Scientist: Which surface of the target does the binder cover?

Colleague: A patch of strands and neighbouring loops on a SET domain protein from Symmachiella. The starting design is a helical minibinder of 87 residues.

Target: MEVVENSKTGVSYWKIPQSKLRIRTGNTPYGQGVFACDPIPAGTALGEVRGTIIQGSDYQSDYCMDLGENQSLEPHAPYRYVNHCCEPNCELYQIDLEDESGVEHPMIVIEASRDIAVDDQLTIDYAWPAEEAIPCGCGAATCRGYIVHPDERELAVKLHSRGA

Starting design: GFGGMSVFSREELKELVEYKMRLMREYVEENKVDLSEEELREILEDLREIRREAKERFPSDYELSQMVLKAVAYYSFLLQEKAEEQQ

Here is the predicted structure of the unmutated complex.
Amino acid sequence: MEVVENSKTGVSYWKIPQSKLRIRTGNTPYGQGVFACDPIPAGTALGEVRGTIIQGSDYQSDYCMDLGENQSLEPHAPYRYVNHCCEPNCELYQIDLEDESGVEHPMIVIEASRDIAVDDQLTIDYAWPAEEAIPCGCGAATCRGYIVHPDERELAVKLHSRGA
Amino acid sequence: GFGGMSVFSREELKELVEYKMRLMREYVEENKVDLSEEELREILEDLREIRREAKERFPSDYELSQMVLKAVAYYSFLLQEKAEEQQ
Repeated sequence: MEVVENSKTGVSYWKIPQSKLRIRTGNTPYGQGVFACDPIPAGTALGEVRGTIIQGSDYQSDYCMDLGENQSLEPHAPYRYVNHCCEPNCELYQIDLEDESGVEHPMIVIEASRDIAVDDQLTIDYAWPAEEAIPCGCGAATCRGYIVHPDERELAVKLHSRGA
Repeated sequence: GFGGMSVFSREELKELVEYKMRLMREYVEENKVDLSEEELREILEDLREIRREAKERFPSDYELSQMVLKAVAYYSFLLQEKAEEQQ
């Protein structure tokens, strides 16, 4: 663990290192996915989802992650390829880290929320807005039918099933 | 682990996280304590429970959320480092 002192307050400020646990990309019926090469205990922070920070609310891409404040993260490999599941085994969270000038920078961390076995696919809940939802084939027992935020499932059904 | 009380005030949750971060400093920077892999795992489990409670009861409290998330991340990487030392 590298220690970085925050010059504004004098309190130690620690950088988040990348995990040494091994992961790999591989094929799924739906394209690329990310798989564990080592057992990963629940609660393990796998690392930072690295990427390019994009300014502006009109940026769109299939992989873009919303950071708030009109910022998005366009993620880079390998975590760019993490697929959706309605019962995921990983979770993303945002940490705002201060640099030496007191300016905060967002960092997205991917963490195992359950034990993950060797060769399991890593998955997250994309939690898309209902307007952008697409049909979900994750196969989970509690599958919502759409790749959509749990609170917006009913709206997604209403918006996307009318023409059927 | 997580104490005998199931409900903590916002200030108590903050104090628990601050204590665990001071303990980490003593372990990492000052070499005043030794934390085993099991102790690190227990602390991380406690922090995950604090995170869940903070999210449920204080969802708009950004300061508390950030404190807890940082603590979870730091202890997760410490546990990984400790587990590798034991190999």

All structures and effects on binding here are computed, not measured. Each trial is compared with the parent, the best design up to that point.

Scientist: What does Y62W do, in the binder's third helix?

Colleague: It ranks worse. Y62 hydrogen-bonds to the target's D96, and with tryptophan the model cannot place the binder reliably. The bulkier ring probably cannot reproduce the hydroxyl's reach.

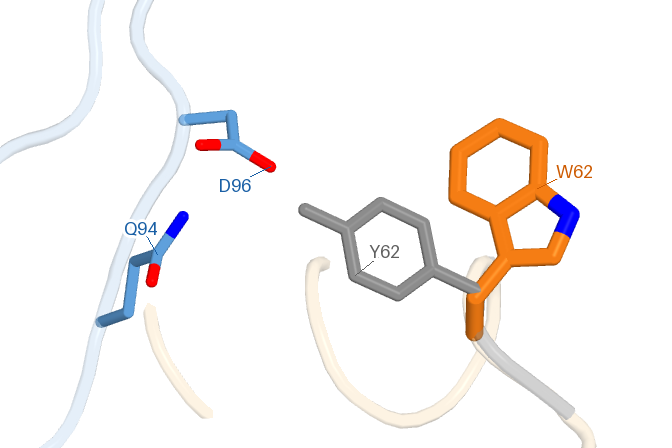
Y62W, laid onto the parent's pose, near target Q94 and D96, with the old side chain gray, the new one orange and target residues blue. Dashes in these pictures mark polar contacts in a single prediction; only those that persist from model to model count as bonds in the text.

Scientist: And M24R+L69F+Q80F+E81R, across the first and third helices?

Colleague: That ranks worse, with no dependable pose. In the parent, M24 rests on the target's W14 and L69 on its Y93, while Q80 hydrogen-bonds to target S19 and A45, and E81 to target M1. Phenylalanine cannot make glutamine's bonds, but no single replacement can be blamed.

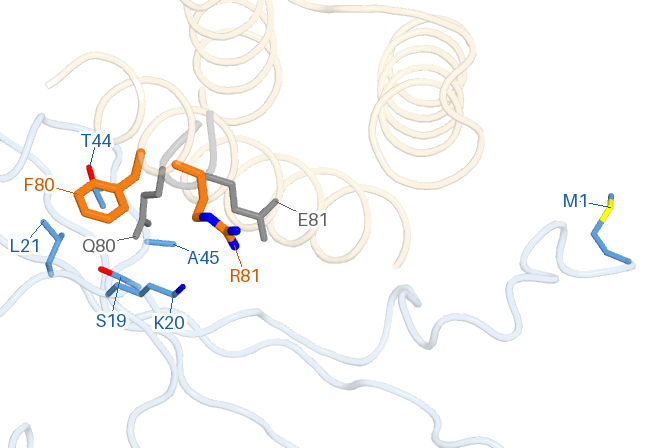
Q80F and E81R near target M1, S19, K20 and A45.

Scientist: How about S76T, in the third helix?

Colleague: It ranks worse, and the binder's placement becomes uncertain. S76 hydrogen-bonds to the backbone of target G43 and A45. So close to that loop, threonine's extra methyl may not fit.

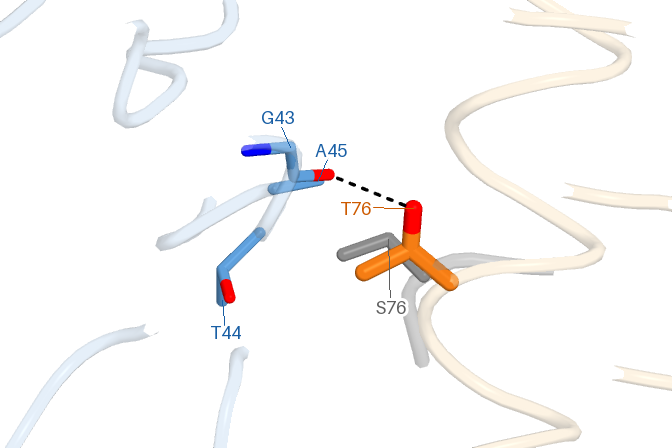
S76T beside target G43, T44 and A45.

Scientist: What comes of E29R+A73L+Y74H+F77W?

Colleague: The set ranks worse and yields no trustworthy pose. First-helix E29 had hydrogen-bonded to target S12 and W14. In the third helix, A73 grazed the target, Y74 met its W14 and I16, and F77 covered its I16 through S19. Larger residues at 73 and 77 might crowd the interface, though neither is tested alone.

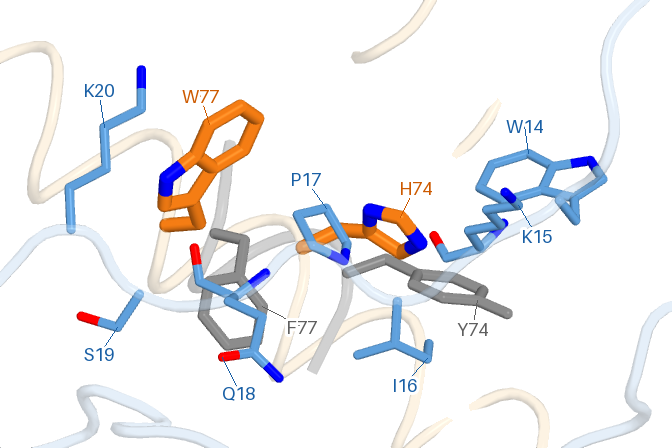
F77W and Y74H along target W14 through K20.

Scientist: What about Y74F+L78A, a turn apart on the third helix?

Colleague: This pair ranks far better and becomes the parent. F74 gives up tyrosine's hydrogen bond to the target's W14 backbone, but still packs against W14 and I16 and adds P17 and L97. Position 78 moves from target M1 to P17, and binder F77 now reaches target M107. Trimming both side chains may let the helix settle onto this hydrophobic patch, but their contributions cannot be separated.

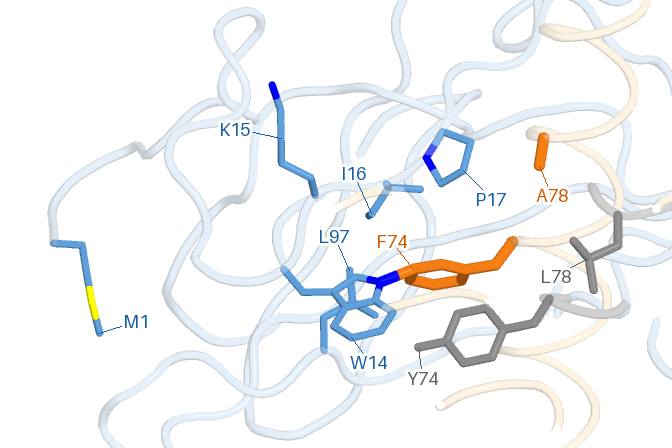
Y74F and L78A with target M1, W14, I16, P17 and L97.

Scientist: How does E29V fare, in the first helix?

Colleague: It ranks worse. In this parent, E29 lies against target W14 and hydrogen-bonds to the K15 backbone. Valine only touches K15, which suggests that the longer, polar side chain suits this spot.

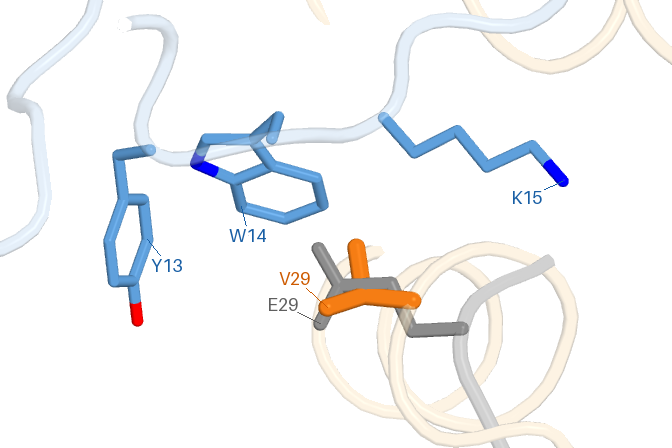
E29V near target Y13, W14 and K15.

Scientist: And R48E, in the second helix?

Colleague: Glutamate ranks worse. R48 sits against target G43 and hydrogen-bonds to T44, whereas E48 only brushes G43. Binder Q66 also loses its packing with target I95. A carboxylate may be a poor match for the backbone carbonyls of that loop.

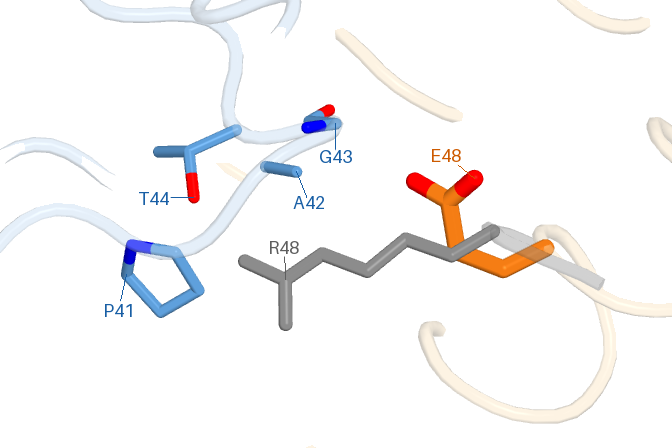
R48E beside target P41 through T44.

Scientist: What happens with V28N+Q80R, in the first and third helices?

Colleague: Together they rank far worse. V28 leans on target P17, while N28 finds no lasting partner. R80 touches target L21 and T44 but loses glutamine's hydrogen bonds to S19 and to the backbone of K20, L21 and A45. Either loss could matter.

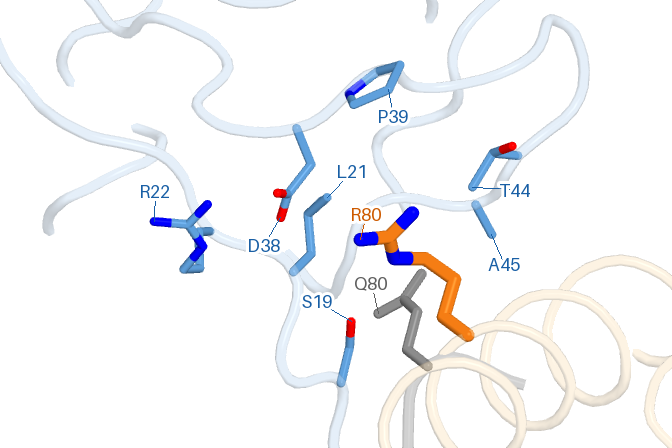
Q80R among target S19, L21, T44 and A45.

Scientist: What does F77V do, in the third helix?

Colleague: It ranks far worse, leaving no reliable pose. The ring of F77 spans target P17, Q18, S19, A45, G47 and M107. Valine is hydrophobic too, but presumably too short to bridge them.

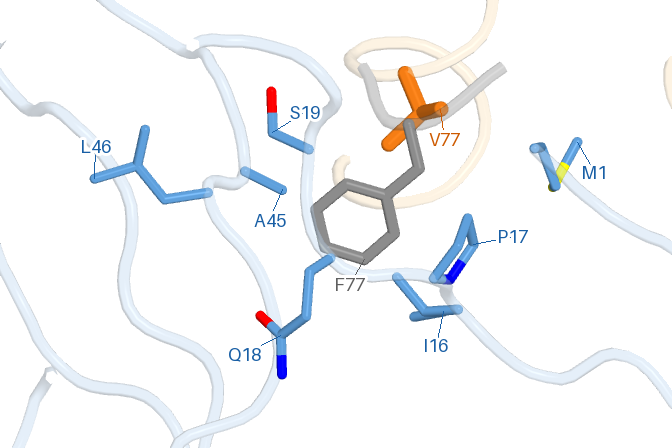
F77V near target I16 through S19 and A45.

Scientist: And R48L, in the second helix?

Colleague: Leucine ranks better and is carried forward. It keeps the packing against target G43 while dropping arginine's hydrogen bond to T44, so that bond seems dispensable. An uncharged, helix-friendly side chain may suit the position. The contacts alone do not explain the gain, since binder Q66 and F77 also lose some packing.

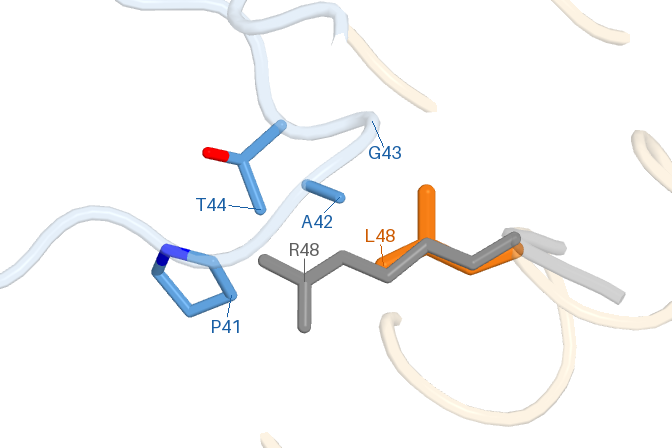
R48L beside target P41 through T44.

Scientist: How about M24Y, in the first helix?

Colleague: It ranks worse. M24 only skims target P17, while tyrosine packs against W14 and P17 and hydrogen-bonds to the K15 backbone. Elsewhere, binder Q66 and F77 regain packing, but F77, A78 and Q80 lose contacts with target Q18, P17 and L21, respectively. The local gain may come at the third helix's expense.

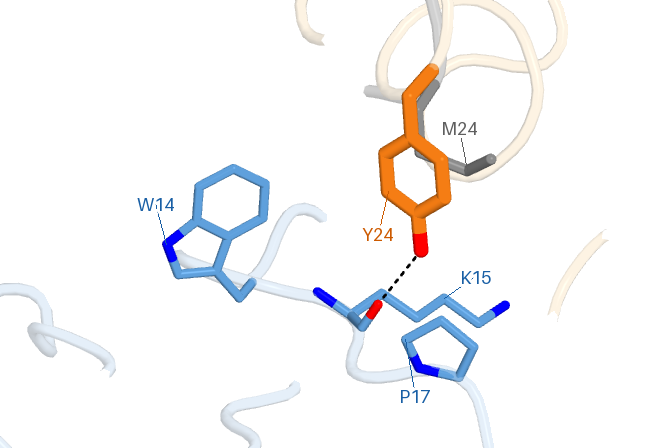
M24Y with target W14, K15 and P17.

Scientist: What is the result of E29W+E81K?

Colleague: The pair ranks far worse, and the binder shifts. Position 29 leaves target K15 for D99 and E100, while position 81 leaves target P17, Q18 and K20 for Y13. Salt bridges form with target E98 and E104, but binder V28 and F74 lose their packing on P17 and I16. The new charge pairs apparently do not compensate.

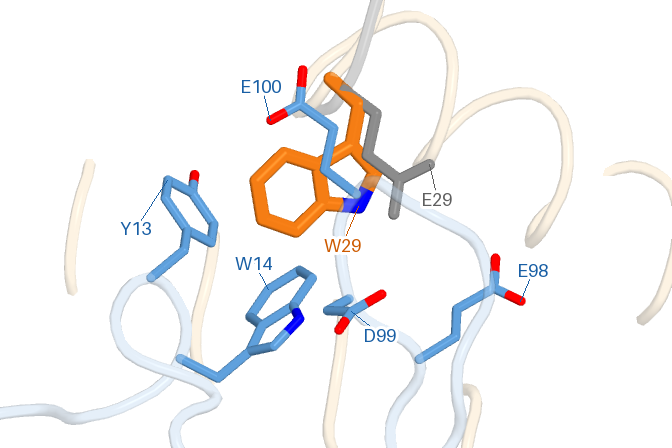
E29W, with the old binder laid onto the new pose, near target Y13, W14, D99 and E100.

Scientist: And F8M+M24Y+L44H+E81K?

Colleague: This combination ranks better and is the new parent. Binder position 8, in a loop, makes no steady target contact either way. Y24 hydrogen-bonds to the target's K15 backbone. In the second helix, L44 had only grazed target T44, whereas H44 packs against G43 and hydrogen-bonds to its backbone. K81 retains glutamate's contact with target P17 and backbone bond to Q18. The added backbone bonds may help, but no replacement earns the credit alone. M24Y and E81K each appeared in a worse-ranking design, so context seems to matter.

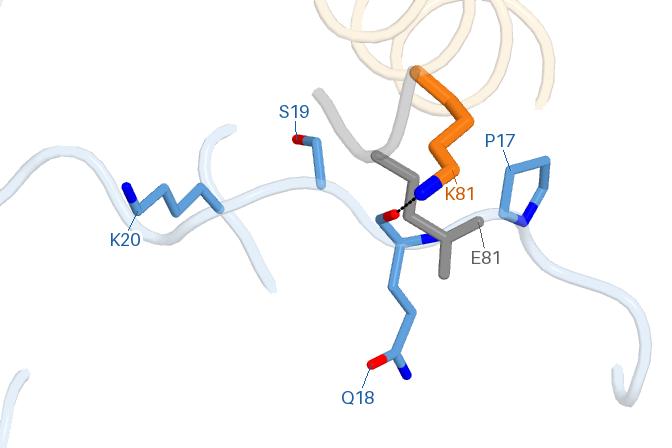
E81K beside target P17 through K20.

Scientist: What about L48F+V72A+A73S+F77L, in the second and third helices?

Colleague: It ranks far worse, with a displaced pose. F48 still meets target G43, A72 loses valine's faint contacts, and S73 swaps packing against target Y93 for a hydrogen bond. L77 touches only target P17, where phenylalanine reached I16, A45, G47 and M107. That echoes F77V, although the other replacements may contribute.

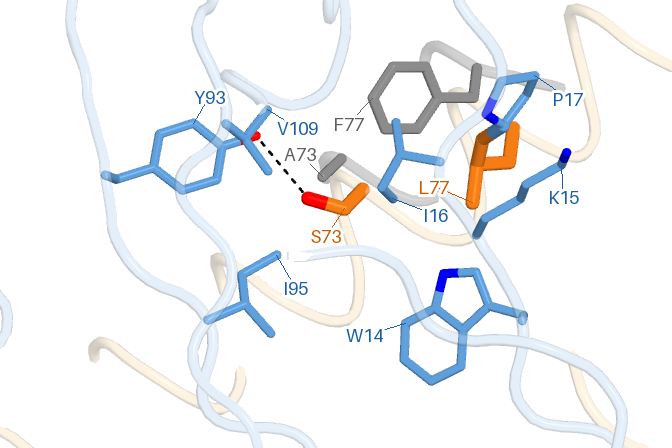
F77L and A73S near target I16, P17, Y93 and I95.

Scientist: And V28T+Y62V+F74Y+S76T?

Colleague: These rank far worse, and no pose is convincing. In the parent, V28 packs against target K15 and P17, F74 against I16 and L97, and Y62 and S76 hydrogen-bond to target D96 and A45. The replacements put hydroxyls at two hydrophobic contacts, remove Y62's hydroxyl and repeat S76T, so several causes are plausible.

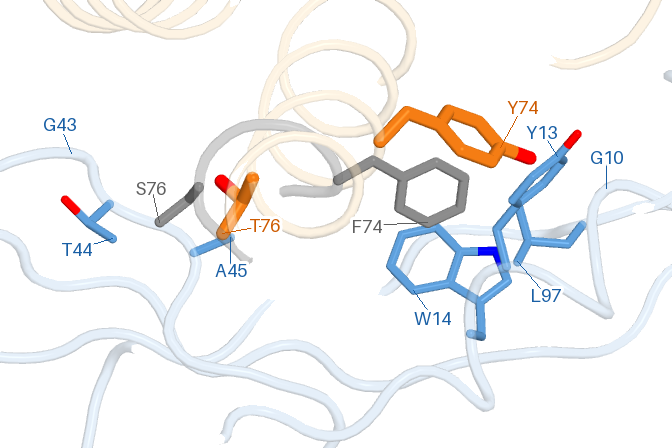
F74Y and S76T with target W14, G43, A45 and L97.

Scientist: Which design comes out best overall?

Colleague: The one carrying F8M+M24Y+L44H+R48L+Y74F+L78A+E81K. It ranks far better than the start, and its predicted interface is confident.

Final design: GFGGMSVMSREELKELVEYKMRLYREYVEENKVDLSEEELREIHEDLLEIRREAKERFPSDYELSQMVLKAVAFYSFALQKKAEEQQ

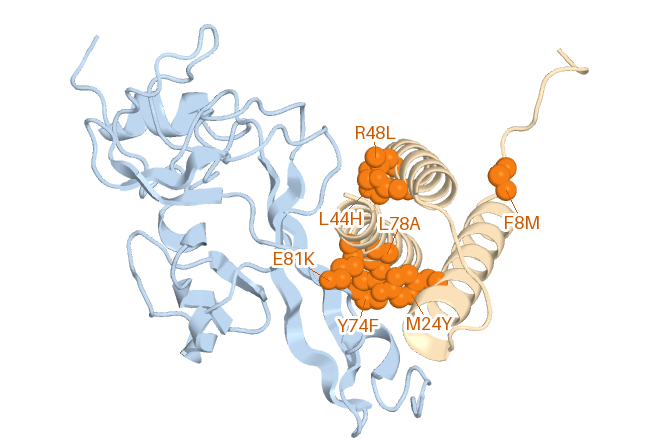
The whole final complex, target pale blue and binder pale orange, with side chains that differ from the start as orange spheres.

Scientist: So what does this target want from a binder?

Colleague: The predictions favor a third helix that presents phenylalanine at 77 to target I16, A45, G47 and M107, with a small serine at 76 against the A45 backbone and tyrosine at 62 reaching D96. Phenylalanine at 74, facing target I16 and L97, is favored as a pair with alanine at 78. On the other helices, leucine at 48 suits target G43, and glutamate is preferred to valine at 29, beside target K15.

Binder V28 and Q80 look worth keeping, though they were changed only in combinations. Binder R51 pairs with target E111, and Q66 and K70 bond to the backbone around target D96, but these are untested. The predictions argue against shrinking 77, enlarging 76 or 62, placing glutamate at 48, and gaining new contacts at the cost of the hydrophobic packing around target I16 and P17.